Scientist: The target is a bacterial FMN-dependent NADH-azoreductase. The site is a mostly helical surface mixing charged and hydrophobic side chains, and the binder is a nanobody, numbered sequentially rather than by an antibody scheme.

The target sequence is MTHILIVESSPRGTESASRKLTGKLRERLEMQYPEATIIERDLVKDALPQLDQPTLKAISTKDPVEAESLKEAAYLSDQLVDELMMSDLLVIACPMWNFGIPPSLKAWIDYVVRAGKTFNYAGAG

The starting nanobody is QVQLVESGGGLVQAGDSLTLSCAASGRTDSANAYGWFRQHPGKEREFVASIFRFTGRPYYADSVKGRFTISRDDVKNMVYLQMNSLKPEDTAVYYCAATSTLPRYGKSEDYDYWGQGTQVTVSS

Structure prediction before any mutation:
């Protein structure tokens, strides 16, 4: 079964032009992959906590995380990495903002781009 | 669609070790996470350990940290729970669980598939 992950970062909710385009893309994907599982990760509706650099380094390991505050961040990171790694197709909806990406999308990247986890899977393939 | 069969339970003495096994079959390619839960007589199932499929990071309940180890074998579709330094308080029916969703920490209601359970009895 094909797994498709759509990551939405538009700040304007359901009436935005970016979200309308994402909706049309989803309809096309449903037509082309009628048996596919499509997951939407809406980073505006379900905002991710920001991480500092020590926390980012701590959550990159395979070892158990003992500190309670680090455990929450590590668990969320593991959920998001597994969501990404299950997908066969990734769609990133990223509106144009002042020569950069939305802060919400940067937060998602911080959770999922982990040395030896998501990067190695891409590099090893 | 995922079938889970636990094995390895039994009667042991306090301080002993025991390894539980969970054989997964069916559409195991859709499983995101595996967990072990246990149920003491007259109580609701409580979280013991979990492991994510792709990151492989284990999570443990405080009551078992340092004594229990969860692991997976993707080739054999097996999930294990190594239980060391067993205490009478560990006496329970142990359940293997799996989910195709993203389970919250320790929440049994987020797991879709369950085994029949295996009894572990620790005598003093």
């Amino acid at each position: 079964m094909t797994h498709i992950l759509i990551v939405e970062s538009s700040p304007r909710g359901t009436e935005s032009a970016s979200r309308k385009l994402t909706g049309k893309l989803r309809e096309r994907l449903e037509m082309q992959y009628p048996e596919a599982t499509i997951i939407e990760r809406d980073l505006v509706k379900d905002a991710l906590p920001q991480l500092d650099q020590p926390t980012l380094k701590a959550i990159s390991t395979k070892d158990p995380v003992e500190a309670e505050s680090l455990k929450e961040a590590a668990y969320l990171s593991d959920q998001l990495v597994d969501e990404l790694m299950m997908s066969d197709l990734l769609v990133i909806a990223c509106p144009m903002w002042n020569f950069g990406i939305p802060p919400s999308l940067k937060a998602w990247i911080d959770y999922v781009v982990r040395a030896g986890k998501t990067f190695n899977y891409a590099g090893a393939g | 669609q995922v079938q889970l069969v636990e094995s390895g339970g039994g009667l042991v003495q306090a301080g002993d070790s025991l390894t539980l096994s969970c054989a997964a079959s069916g559409r195991t390619d859709s499983a995101n996470a595996y967990g072990w839960f246990r149920q003491h007589p007259g109580k609701e199932r409580e979280f013991v350990a979990s492991i994510f499929r792709f990151t492989g990071r284990p999570y443990y309940a405080d009551s078992v940290k340092g004594r229990f180890t969860i692991s997976r074998d993707d080739v054999k579709n097996m999930v294990y729970l190594q239980m060391n330094s067993l205490k009478p308080e560990d006496t329970a029916v142990y359940y293997c669980a799996a989910t195709s969703t993203l389970p919250r920490y320790g929440k049994s209601e987020d797991y879709d598939y369950w085994g029949q359970g295996t009894q572990v009895t620790v005598s003093s």

Colleague: The structures are computer models, and every binding effect is predicted from them rather than measured. At the start, the nanobody's CDR2 and CDR3 loops lie mainly along the target helix carrying Tyr75, Asp78, Gln79 and Asp82. Each round is compared with the baseline, the best design so far.

Scientist: Does R57I, in CDR2, make the nanobody stickier?

Colleague: Yes, it is predicted to be far stickier. Arg57 forms a salt bridge with the target's Asp78 and hydrogen-bonds to the target backbone, but sits near the target's positive Arg114. Ile57 simply rests against Asp78, and the pose shifts, with the binder's Thr55 moving its side-chain hydrogen bond from Asp78 to Asp82. Relief of charge repulsion and a better seating may outweigh the lost bonds. R57I enters the baseline.

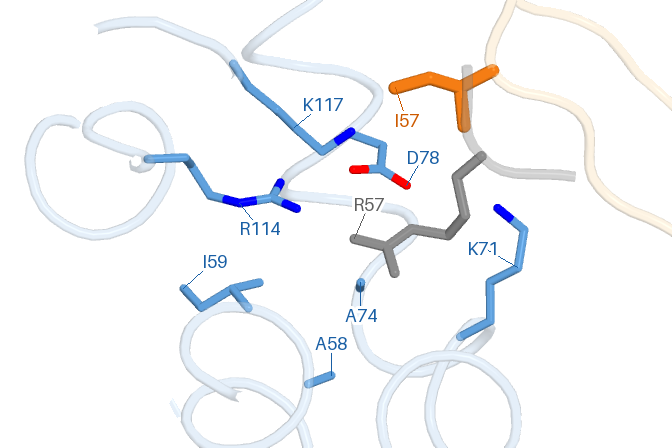
R57I near the target's Asp78 and Arg114, with the old side chain gray, the new one orange and target residues blue. These views use one predicted model apiece and draw its polar contacts as dashes; the description keeps to bonds found in a majority of the models.

Scientist: Which binds more tightly, the baseline or a variant with S30R in CDR1?

Colleague: Neither; they look equivalent in the predictions. Ser30 has no consistent contact, and Arg30 only grazes the target's Thr37, apparently too lightly to matter. The baseline keeps serine.

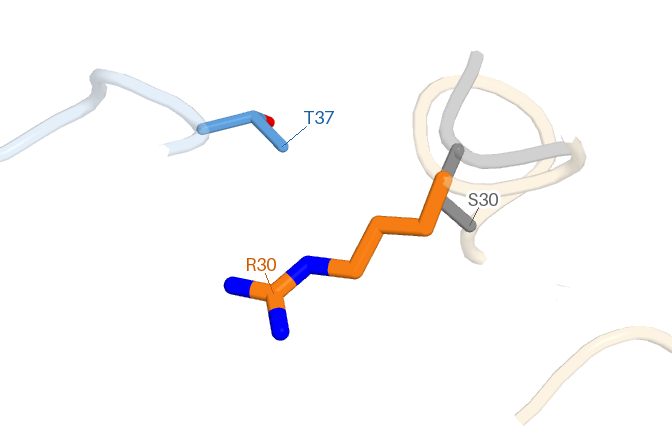
S30R beside the target's Thr37.

Scientist: How does R104N, in CDR3, rank against the baseline?

Colleague: The baseline is predicted to bind more strongly. Both arginine and asparagine only brush the target's Tyr75 and Gln79, so the contacts don't explain the loss. Arg104 stays.

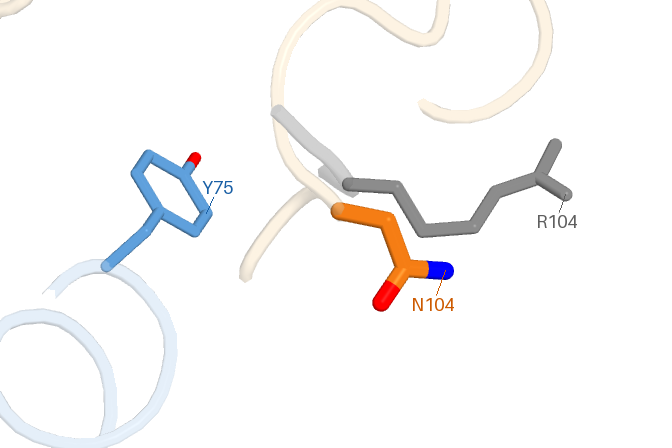
R104N near the target's Tyr75.

Scientist: Are F52L in CDR2 and L102F in CDR3 together favourable or unfavourable?

Colleague: Favourable, by prediction. Leu52 gives up the phenylalanine's contact with the target's Tyr75 but still lies against Asp78, Gln79 and Asp82. Leu102 leans only on the target's Gln79, whereas Phe102 also reaches Arg41, Leu76, Leu80 and Glu83. The broad ring plausibly covers more nonpolar surface, though neither edit can be credited separately. Both are carried forward.

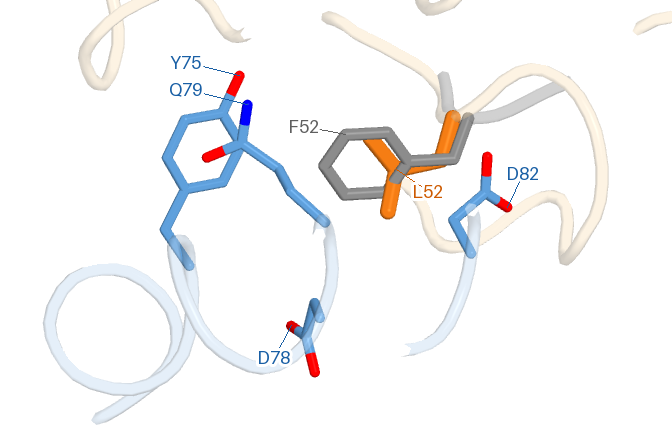
F52L among the target's Tyr75, Asp78, Gln79 and Asp82.

Scientist: Do R53M in CDR2 and Y105L in CDR3 make it stickier?

Colleague: No, less sticky in the model. Position 53 trades contact with the target's Met86 for a backbone hydrogen bond to Asp82. Leu105 touches the target's Glu72 and Tyr75, as the tyrosine does, but offers no flat aromatic face. Either edit could be responsible, and neither is kept.

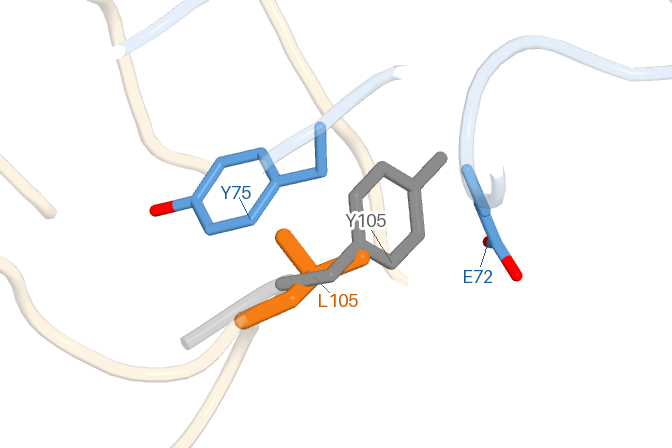
Y105L beside the target's Glu72 and Tyr75.

Scientist: Compare L52Y with the baseline. Which binds more tightly?

Colleague: The baseline, by a wide predicted margin. Leu52 nestles against the target's Asp78, Gln79 and Asp82, but with tyrosine the model finds no reliable binding arrangement. Phenylalanine fits here in earlier designs, so ring size alone is a poor explanation; the added hydroxyl may be hard to accommodate. Leucine stays.

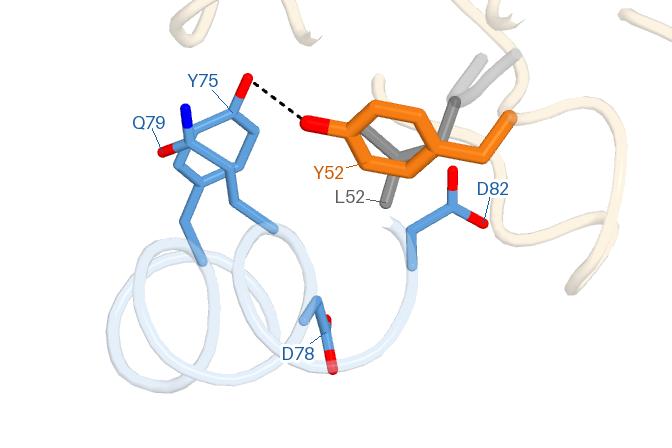
L52Y with the target's Tyr75, Asp78, Gln79 and Asp82.

Scientist: Where does Y105V rank?

Colleague: The baseline is expected to bind much more strongly. Tyr105 spans the target's Glu72 and Tyr75, while valine reaches only Tyr75. Elsewhere, the binder's Arg53 loses contact with the target's Met86. A short, branched side chain probably covers too little of the helix, and the edit is dropped.

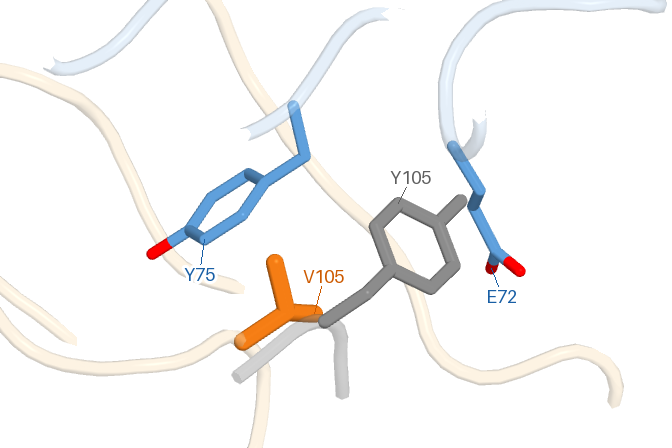
Y105V near the target's Glu72 and Tyr75.

Scientist: Is Y59Q, in CDR2, favourable or unfavourable?

Colleague: Strongly unfavourable, the predictions say. Tyr59 lies against the target's Lys71, Tyr75 and Asp78 and hydrogen-bonds to Asp78. Glutamine keeps only the Tyr75 contact, and the binder's Pro58 loses its backbone bond to Lys71. Tyrosine seems suited because it pairs a broad ring with a well-placed hydroxyl, and it stays.

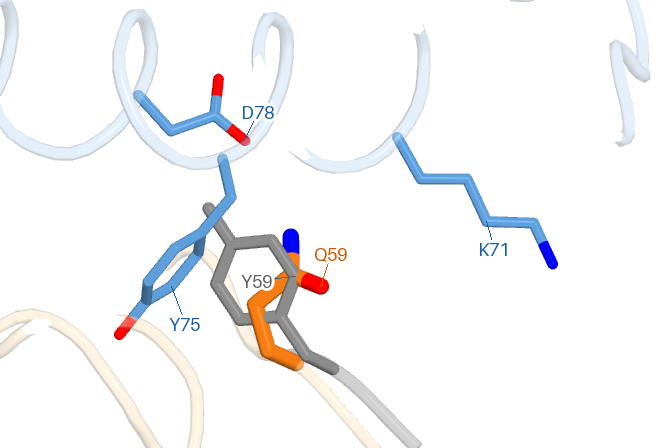
Y59Q with the target's Lys71, Tyr75 and Asp78.

Scientist: Do L52G and P103S, in CDR2 and CDR3, make it stickier?

Colleague: No, the prediction is far less sticky. In the baseline, Leu52 sits against the target helix and Pro103 makes a backbone hydrogen bond to the target's Gln79. The variant has no trustworthy docked structure. Glycine removes a side chain and both edits add flexibility, which may unsettle the loops, but their effects can't be separated. Both are discarded.

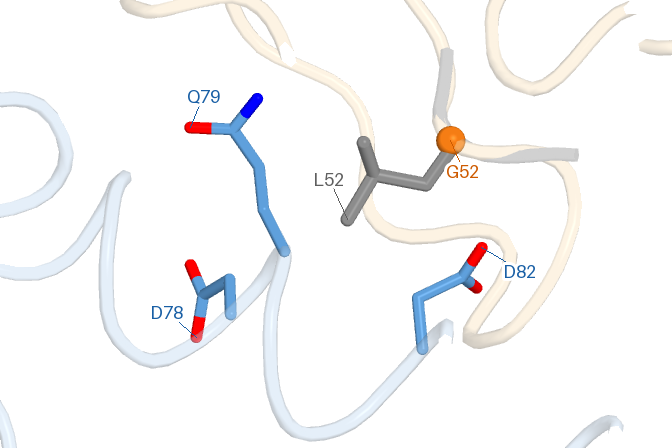
L52G, with the variant overlaid on the earlier design's pose, near the target's Asp78, Gln79 and Asp82.

Scientist: Which binds more tightly, P58Q in CDR2 or the baseline?

Colleague: Neither; they are modelled as about equal. Proline and glutamine make the same backbone hydrogen bond to the target's Lys71, which suggests the side chain matters little here. Pro58 remains.

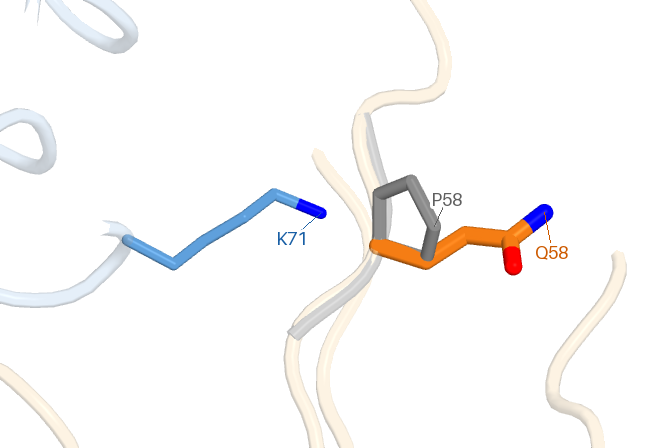
P58Q beside the target's Lys71.

Scientist: How does S30R rank against the present baseline?

Colleague: The variant appears stronger in the predictions. Where serine makes no lasting contact, Arg30 now lies against the target's Thr37 and hydrogen-bonds to the backbone of Ile38, despite the like charge of Arg26 nearby. The binder's Asp29 and Arg53 also gain backbone bonds to the target's His3 and Asp82, respectively. This edit was neutral before F52L and L102F, so those may position CDR1 to reach the target's strands. S30R joins the baseline.

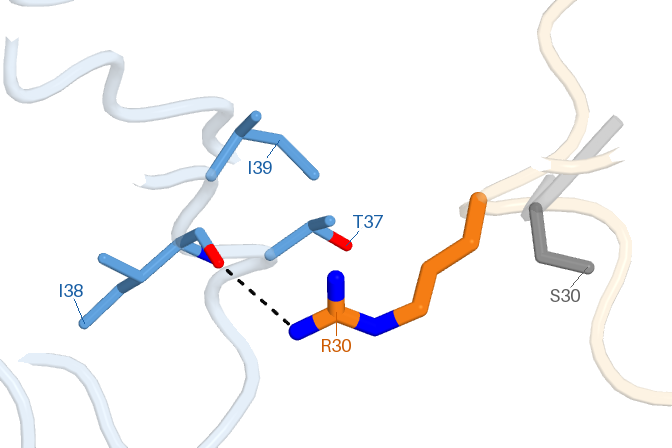
S30R against the target's Thr37, Ile38 and Ile39.

Scientist: Are F54Y in CDR2 and Y105F in CDR3 favourable or unfavourable?

Colleague: Neither; the pair is predicted to be neutral. Position 54 keeps its backbone bond to the target's Asp82 and its contacts with Met85 and Met86, while position 105 still covers Glu72 and Tyr75. The rings seem to matter more than the hydroxyls, although opposite effects could cancel. The baseline is unchanged.

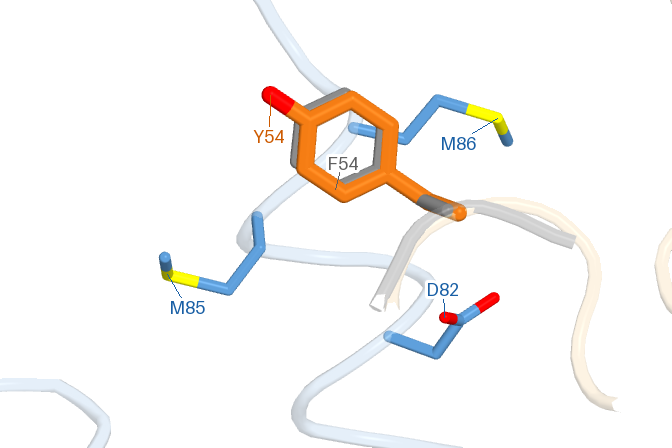
F54Y beside the target's Asp82, Met85 and Met86.

Scientist: Does Y59V make the nanobody stickier?

Colleague: No, it is computed to be much less sticky. Valine touches the target's Tyr75 but loses the tyrosine's contact with Lys71 and hydrogen bond to Asp78. The binder's Asp29 also lets go of the target's His3 and Thr37. A small hydrophobic group seems no better a substitute than polar glutamine, so Tyr59 stays.

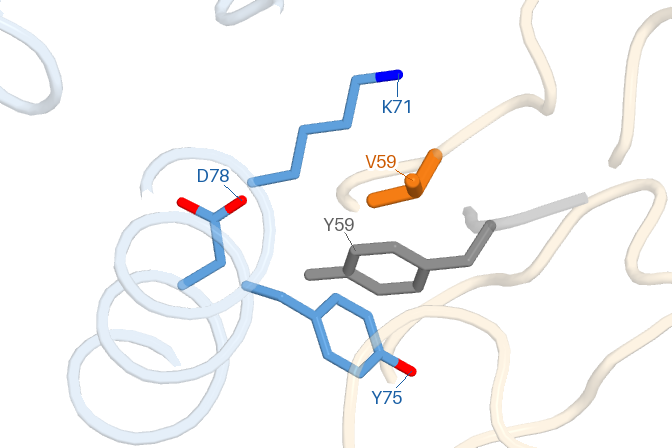
Y59V with the target's Lys71, Tyr75 and Asp78.

Scientist: Which binds more tightly, the baseline or a variant with R30S and Y59A?

Colleague: The baseline does, by prediction. Ser30 gives up the arginine's hold on the target's Thr37 and Ile38, and Ala59 retains only Tyr75. The loss is clear but smaller than with valine or glutamine at 59. A new salt bridge from the binder's Asp62 to the target's Lys71 may compensate in part, though the pairing leaves that uncertain. Neither edit is adopted.

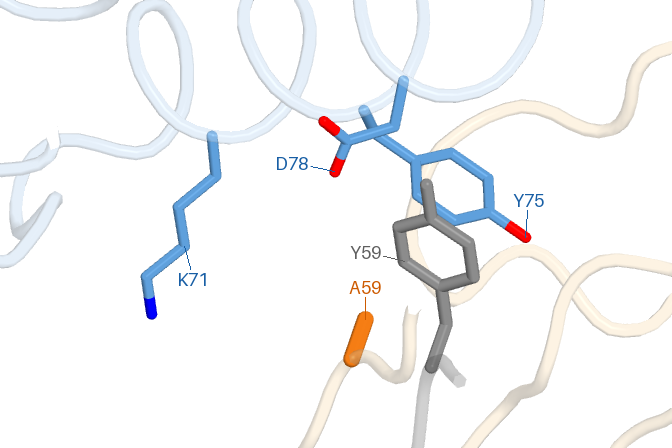
Y59A near the target's Lys71, Tyr75 and Asp78.

Scientist: How does P103A rank against the baseline?

Colleague: The baseline is predicted to bind far more strongly. Alanine keeps the backbone hydrogen bond to the target's Gln79, so the local contact doesn't explain it. Distant contacts rearrange, with the binder's Arg30 leaving the target's Thr37 and the binder's Ile57 leaving Asp78. Proline's rigid ring may hold CDR3 in a shape that seats the whole nanobody, and it stays.

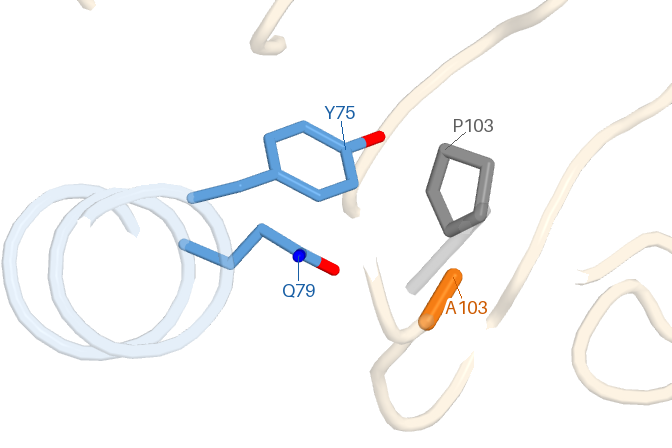
P103A beside the target's Tyr75 and Gln79.

Scientist: Which design is best overall?

Colleague: The one carrying R57I, F52L, L102F and S30R. It is predicted to bind far better than the start, with a confidently modelled interface.

Its sequence is QVQLVESGGGLVQAGDSLTLSCAASGRTDRANAYGWFRQHPGKEREFVASILRFTGIPYYADSVKGRFTISRDDVKNMVYLQMNSLKPEDTAVYYCAATSTFPRYGKSEDYDYWGQGTQVTVSS

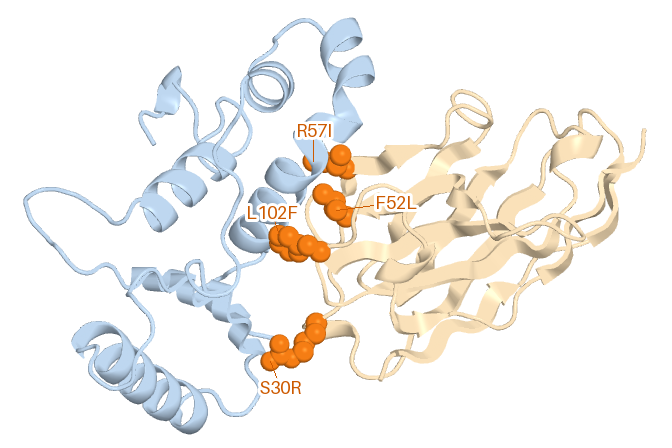
The whole final complex, with the target pale blue, the binder pale orange and side chains that differ from the start as orange spheres.

Scientist: So what does this target want from a binder?

Colleague: The predictions favor broad coverage of its helix from Lys71 to Met86. On the binder, that means tyrosine at 59, hydrogen-bonded to the target's Asp78, and aromatic rings at 54 and 105, over the target's Met85 and Met86 and its Glu72 and Tyr75, respectively. They favor leucine at 52 paired with phenylalanine at 102, uncharged isoleucine at 57, and rigid proline at 103. Binder residues 53 to 55 hold the target's Asp82 through backbone bonds, and arginine at 30 can extend the interface to the target's strands.

They disfavor smaller, nonaromatic side chains at 59 or 105, tyrosine at 52, replacing Pro103, and asparagine in place of Arg104. They also count against arginine at 57, where a salt bridge comes with a like-charged neighbour on the target.